Designing a minibinder against Klebsiella MrkE

The target was the response regulatory domain of MrkE, a protein from Klebsiella pneumoniae, and the binder was an 85-residue miniprotein. Every structure and binding outcome described here was predicted by computer, not measured.

The target sequence: KVIIVEDEFLAQQELSWLINTHSQMEIVGSFDDGLDVLKFLQHNKVDAIFLDINIPSLDGVLLAQNISQFAHKPFIVFITAWKEHAVEAFELEAFDYILKPYQESRIINMLQKLT

The starting binder: NEDDKIVKGAILEVKFKNGASVNLEAKSTSVKDLKKIKKLLLILDKEKELSDEMKAMIYKRIEKRFNVKFLQSDNYKEIIKAIRQ

The two are predicted to dock like this:
């Protein structure tokens, strides 16, 4: 079970298609705001989160830092336009950090590693 | 450009509609980040579906991410309850 956090509609649709086409993971939610993610996660457990950093309210780094405090923390995959947050992603032990624009093969390879 | 300026050692007051306030020490924090903190604190106060425990976790992460310190208490839940109507 996975969720997508992305505020741009076309980017969200592209990632959803790749996940559905190249994995057997179930997308149980898609969000464009970080607080909505935290509301969902108060009552739901997920295995992975695909997360853009530039989202409203609670940015993706702050969201990931909060989620990393959970007893059952999901894998975090950052998919973002900015490479200057790679240090924070490394410190959070993010599963992957993927720069936009990405090639489909990069996403497919990441999905294979998630098993 | 003005938003990239760094504030050091200043105390900022975030006022809520009920007259309560939160005081923050900006240790070395950009004006841009202080504006983000203000918006986030106001949004969190209005949010009814987040538990006080979750809000406290966010307060703790704000301190670390933005290099600020909440001054009223070391117990974030006390701050959260004090600003609530």
């Amino acid at each position: 079970k996975v969720i997508i956090v992305e505020d741009e509609f076309l980017a969200q649709q592209e990632l959803s298609w790749l996940i559905n086409t190249h994995s057997q993971m179930e997308i149980v939610g898609s969000f464009d705001d970080g607080l909505d993610v935290l509301k969902f996660l108060q009552h739901n457990k997920v295995d992975a989160i695909f997360l853009d950093i530039n989202i409203p309210s609670l940015d993706g780094v702050l969201l990931a830092q909060n989620i990393s405090q959970f007893a059952h923390k999901p894998f975090i995959v950052f998919i973002t336009a900015w490479k200057e947050h790679a240090v924070e992603a490394f410190e959070l032990e993010a599963f992957d950090y993927i720069l936009k624009p990405y090639q489909e093969s990069r996403i497919i390879n990441m999905l294979q590693k998630l098993t | 450009n003005e938003d990239d300026k760094i504030v050091k050692g200043a105390i900022l007051e975030v006022k809520f509609k009920n007259g309560a306030s939160v005081n923050l020490e900006a240790k070395s924090t950009s004006v841009k980040d202080l504006k983000k903190i203000k918006k986030l604190l106001l949004i969190l106060d209005k949010e009814k579906e987040l538990s006080d425990e979750m809000k406290a976790m966010i307060y703790k992460r704000i301190e670390k991410r933005f290099n600020v310190k909440f001054l009223q208490s070391d117990n974030y839940k006390e701050i959260i309850k004090a600003i609530r109507q």

The site on MrkE was a hydrophobic patch of L35, L38, L58, V61, L62 and F70, accompanied by charged K39 and D59 and polar Q42, Q65, N66 and Q69. The binder met it with two helices and the loop between them. Each round tested one mutation against the baseline, the best design up to that point.

Round one placed S51L in the binder's loop, and predicted affinity held steady. Leucine traded serine's side-chain hydrogen bond to target Q42 for packing against it, while the backbone hydrogen bond survived. The hydroxyl seemed dispensable, but serine stayed.

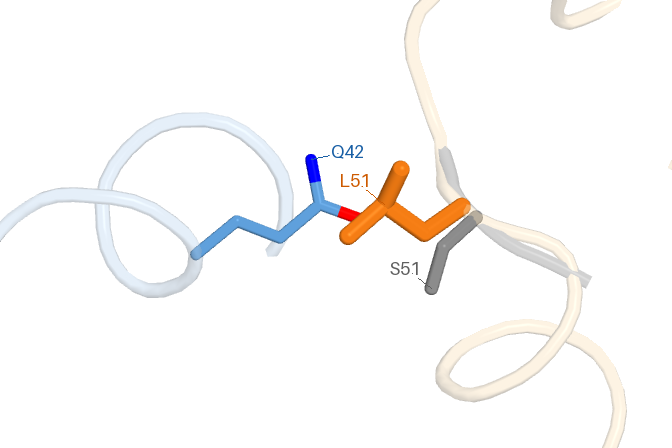
S51L beside target Q42, with the old side chain gray, the new one orange and target residues blue. Here and below, any dashes link polar atoms that lie close in one sampled model; only those that persist from model to model count as bonds in the text.

Round two, R65H in the binder's second helix, also left expected binding about the same and was set aside. Histidine still lay against target V61 and L62 but lacked arginine's salt bridge to D59, suggesting that this charge pair was not essential.

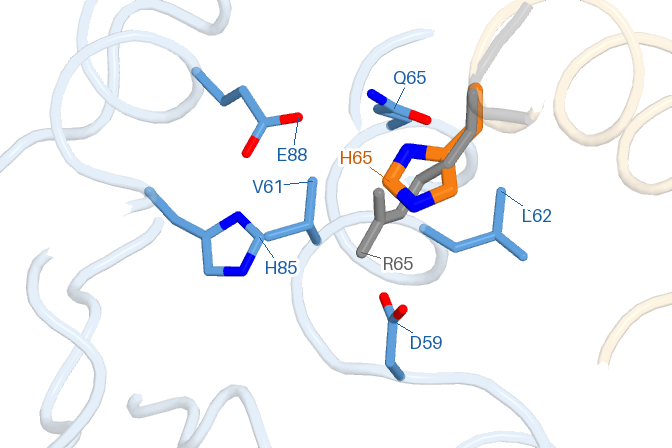
R65H with target D59, V61, L62, Q65, H85 and E88.

With K55L, in the same helix, predicted affinity increased. Neither lysine nor leucine touched the target consistently, and binder I43 lost its contact with target L35, so the contacts did not explain the gain. Leucine may have steadied the binder's own helix. K55L entered the baseline.

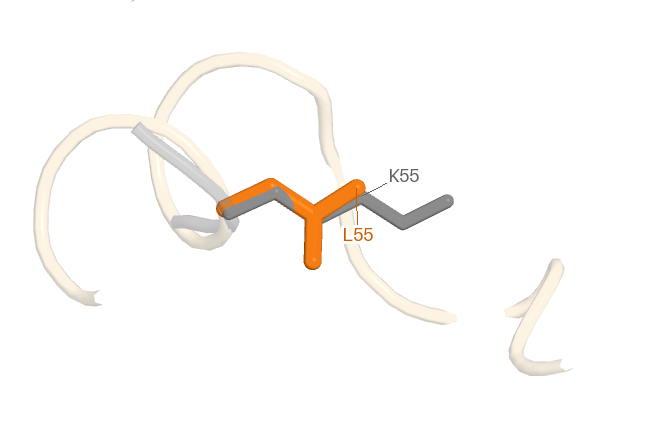
K55L, with no target residue near enough to draw.

Round four tried M57L, also in the second helix, with no real change in predicted affinity. Leucine kept the packing against target Q69 and lost that against F70, while a backbone hydrogen bond to Q69 appeared. These changes may have balanced out, and methionine remained.

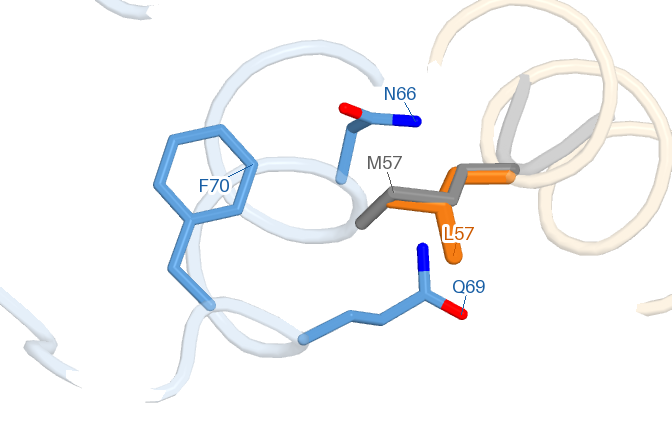
M57L with target N66, Q69 and F70.

Next came M54D, earlier in that helix, which was expected to be a far weaker binder. Methionine had rested against target L38, Q42 and F70; with aspartate, the binder could not be placed reliably. Burying a charge among largely hydrophobic neighbors was probably too costly.

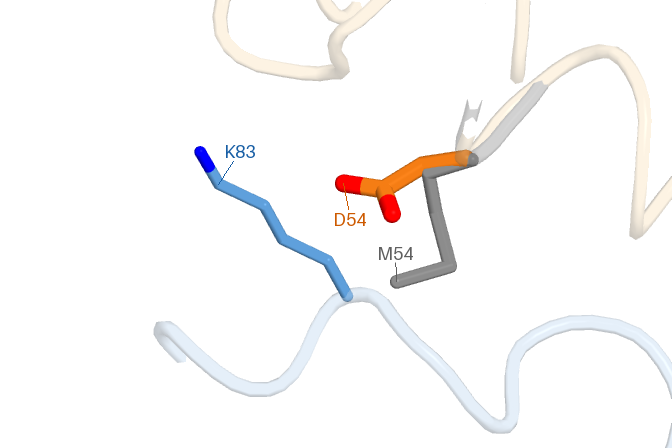
M54D with target K83, the old binder superimposed on the new pose.

In round six, I58F in the second helix sharply decreased predicted affinity. Isoleucine had contacted target L38, and the mutant gave no dependable binding arrangement. Phenylalanine is hydrophobic too, so its larger, rigid ring was the likely problem.

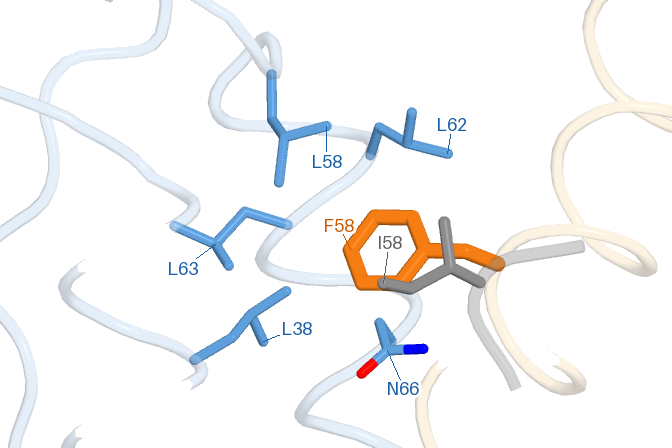
I58F with target L38, L58, L62, L63 and N66.

Round seven shortened a binder loop residue through E47D, and predicted affinity decreased. Aspartate preserved the salt bridge to target K39 and added contact with L35. Elsewhere, amid some gains, binder L40, L44 and M57 lost hydrophobic contacts, so the cost may have come from a wider rearrangement.

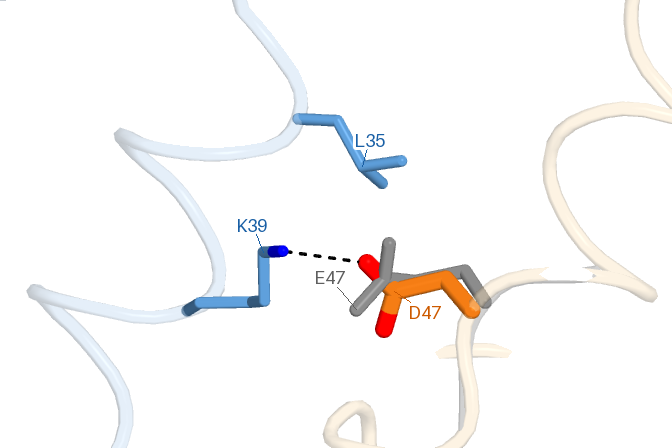
E47D with target L35 and K39.

L44I, in the binder's first helix, was likewise expected to give a weaker binder. Both isomers touched target L35, but binder E47 stopped packing against target K39. Branching closer to the backbone may have disturbed the local fit, and leucine was retained.

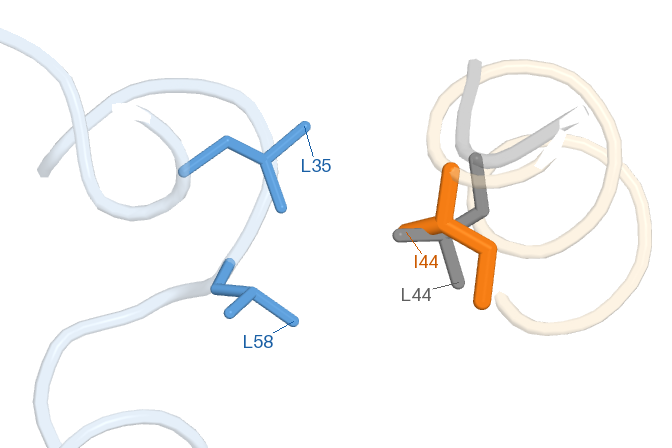
L44I with target L35 and L58.

Round nine put L50Y in the loop, and predicted affinity fell steeply. Leucine had nestled against target L38 and K39, whereas tyrosine left the binder's placement uncertain. That space probably could not accommodate a bulky ring with a polar tip.

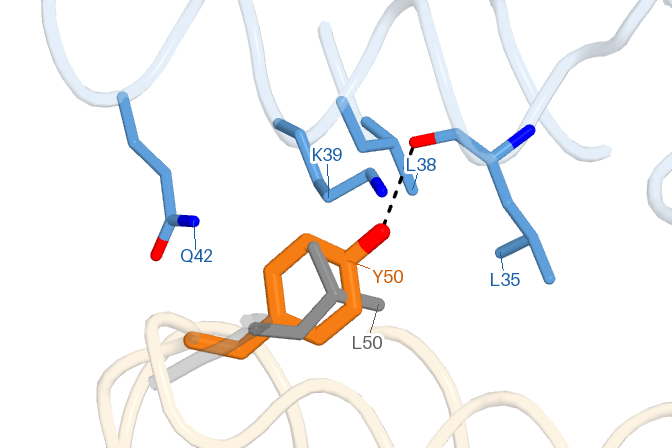
L50Y with target L35, L38, K39 and Q42.

Round ten brought I62N to the second helix and a large decrease in predicted affinity. Isoleucine had only grazed target L62, yet asparagine yielded no trustworthy complex. So faint a contact hardly explained the loss; perhaps isoleucine supported the binder's own hydrophobic core. The baseline still carried only K55L.

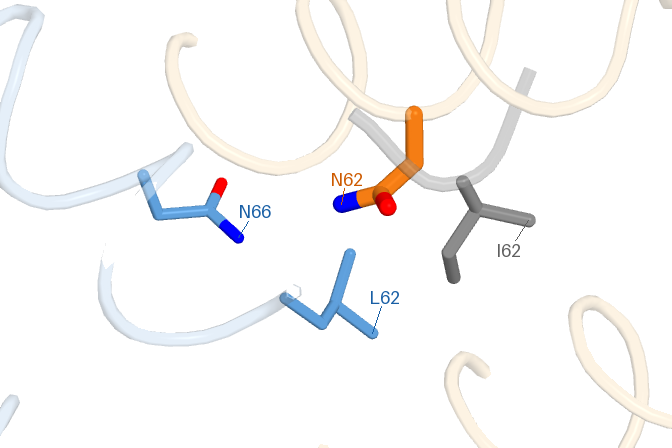
Binder I62N with target L62 and N66.

Round eleven made R61N in the second helix, and this design was expected to be a stronger binder. Arginine had lain along target Q65, N66 and Q69, hydrogen bonding to Q69. Asparagine bonded to both N66 and Q69, and binder I58 gained a backbone hydrogen bond to target N66 and contact with target L58. A short amide, able to donate and accept hydrogen bonds, plausibly let the helix settle closer. R61N joined the baseline.

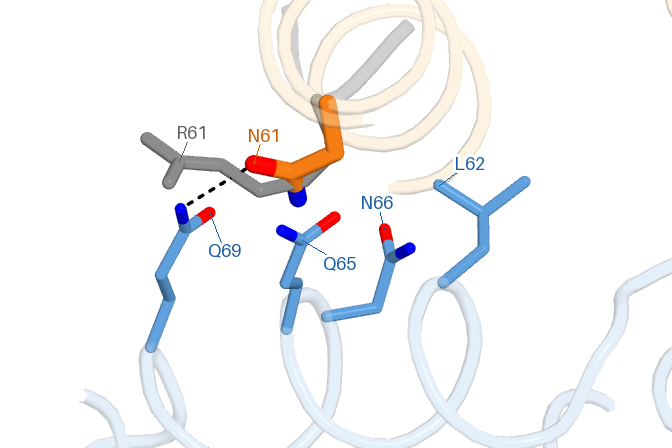
R61N with target L62, Q65, N66 and Q69.

Further along that helix, F66Y made little difference to predicted affinity. Phenylalanine had scarcely reached target D59 and L62, and tyrosine formed a hydrogen bond to D59. Such a bond may merely replace one with water. The mutation was not kept.

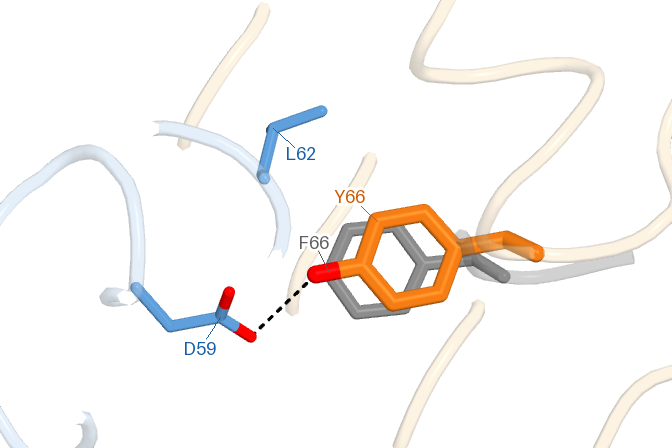
F66Y with target D59 and L62.

Round thirteen tested binder N61Q, and predicted affinity stayed level. The longer amide packed against target Q65 and N66 but lost the hydrogen bonds to N66 and Q69. Binder M57 regained contact with target F70, possibly compensating. Asparagine remained in the baseline.

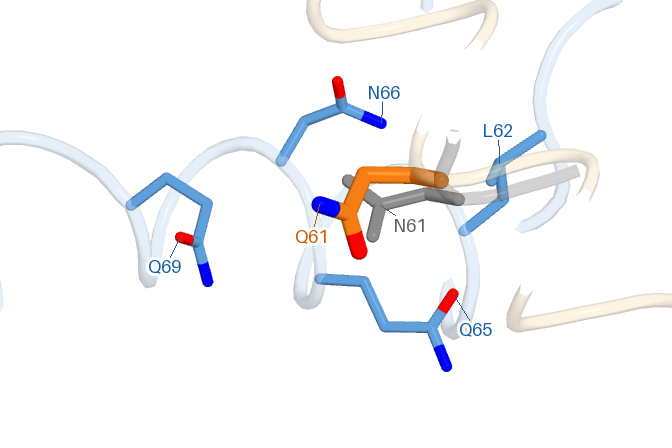
N61Q with target L62, Q65, N66 and Q69.

In round fourteen, binder I62L was expected to bind about as well as the baseline and was not adopted. Like isoleucine, leucine only brushed the target's L62. Set beside the asparagine result, this suggested that hydrophobic character mattered more here than exact shape.

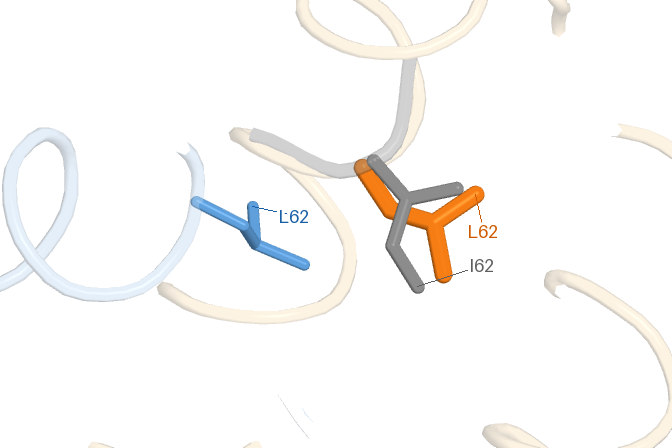
Binder I62L with target L62.

Round fifteen returned to the loop with L50I, and predicted affinity increased slightly. Isoleucine maintained contact with target L38 and K39 and also reached L35, as did binder E47. Unlike tyrosine, a compact aliphatic side chain seemed to suit this hydrophobic surface. L50I was carried forward.

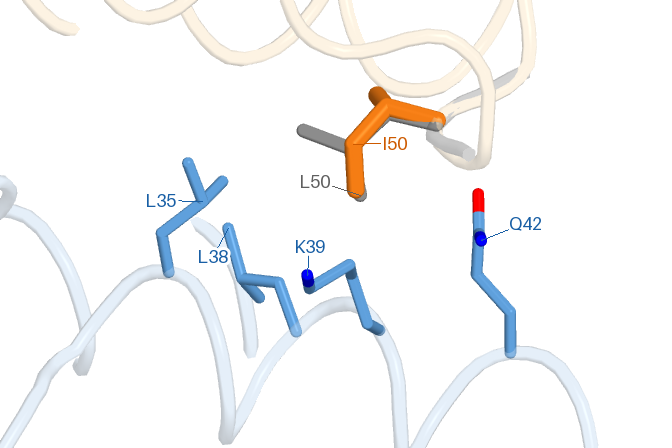
L50I with target L35, L38, K39 and Q42.

On this new baseline N61Q was tried again, and predicted affinity decreased. Glutamine once more gave up the hydrogen bonds to target N66 and Q69, and this time binder L44 also lost target L35. Having been neutral earlier, the extra length apparently carried a cost that depended on its surroundings.

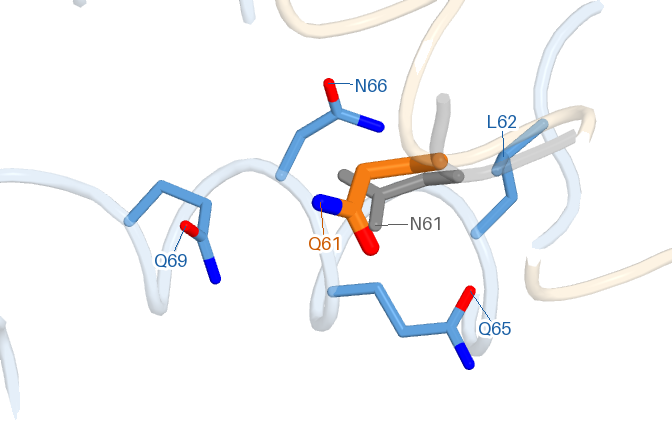
N61Q among target L62, Q65, N66 and Q69.

Round seventeen revisited I58F, which was again expected to be a much weaker binder. The ring lay against target L58, L62 and N66 instead of L38, and binder N61 lost its hydrogen bond to target N66. Contacts along the first helix shifted too, consistent with an oversized residue displacing the binder.

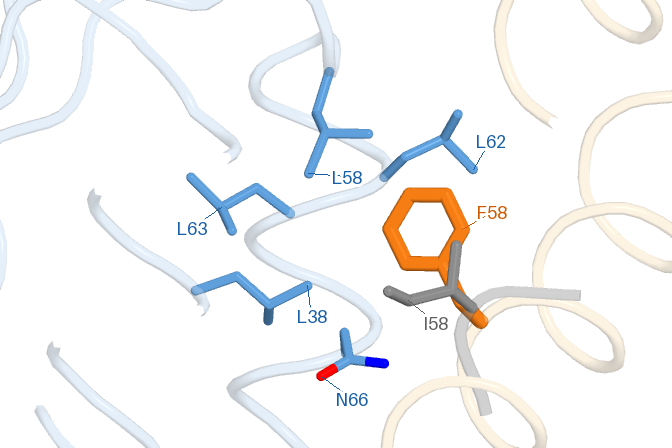
I58F among target L38, L58, L62, L63 and N66.

Round eighteen repeated E47D, leaving predicted affinity essentially unchanged. Both acids touched target L35 and K39 and formed the salt bridge to K39. The hydrophobic losses of round seven did not recur, which might explain the milder outcome. Glutamate stayed.

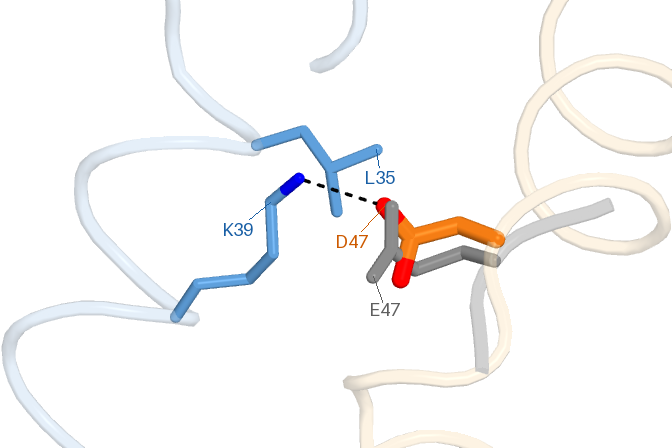
E47D beside target L35 and K39.

The best design overall combined K55L, R61N and L50I. It was expected to be a far stronger binder than the starting design, although confidence in its modelled interface was only moderate.

The final binder: NEDDKIVKGAILEVKFKNGASVNLEAKSTSVKDLKKIKKLLLILDKEKEISDEMLAMIYKNIEKRFNVKFLQSDNYKEIIKAIRQ

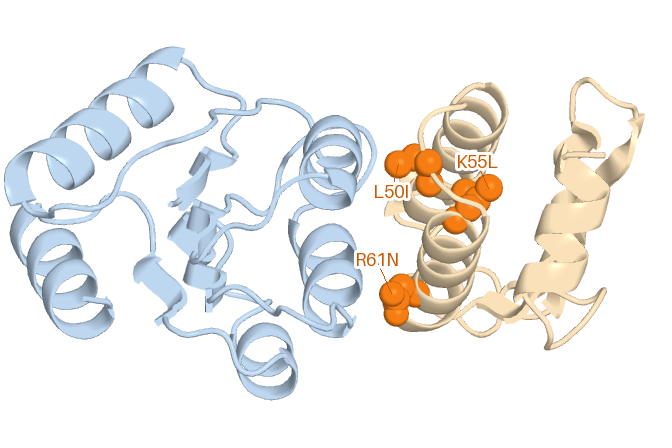
The whole final complex, with the target pale blue, the binder pale orange and side chains that differ from the start as orange spheres.

Taken together, the predictions favored compact aliphatic side chains over MrkE's hydrophobic patch: binder L44 against target L35, I50 against L35 and L38, and I58 against L38. They also favored methionine over a charge at binder position 54, beside target F70. On the polar side, asparagine did best at binder position 61, hydrogen bonding to target N66 and Q69. Binder E47 and the untested E49 paired with target K39, glutamate being the safer choice at 47. Binder positions 55 and 62 fared better with hydrophobic residues despite little or no target contact, while 51, 57, 65 and 66 tolerated the substitutions tried. The changes to avoid, by these predictions, were aromatic rings at binder positions 50 and 58, an acid at 54 and a polar residue at 62.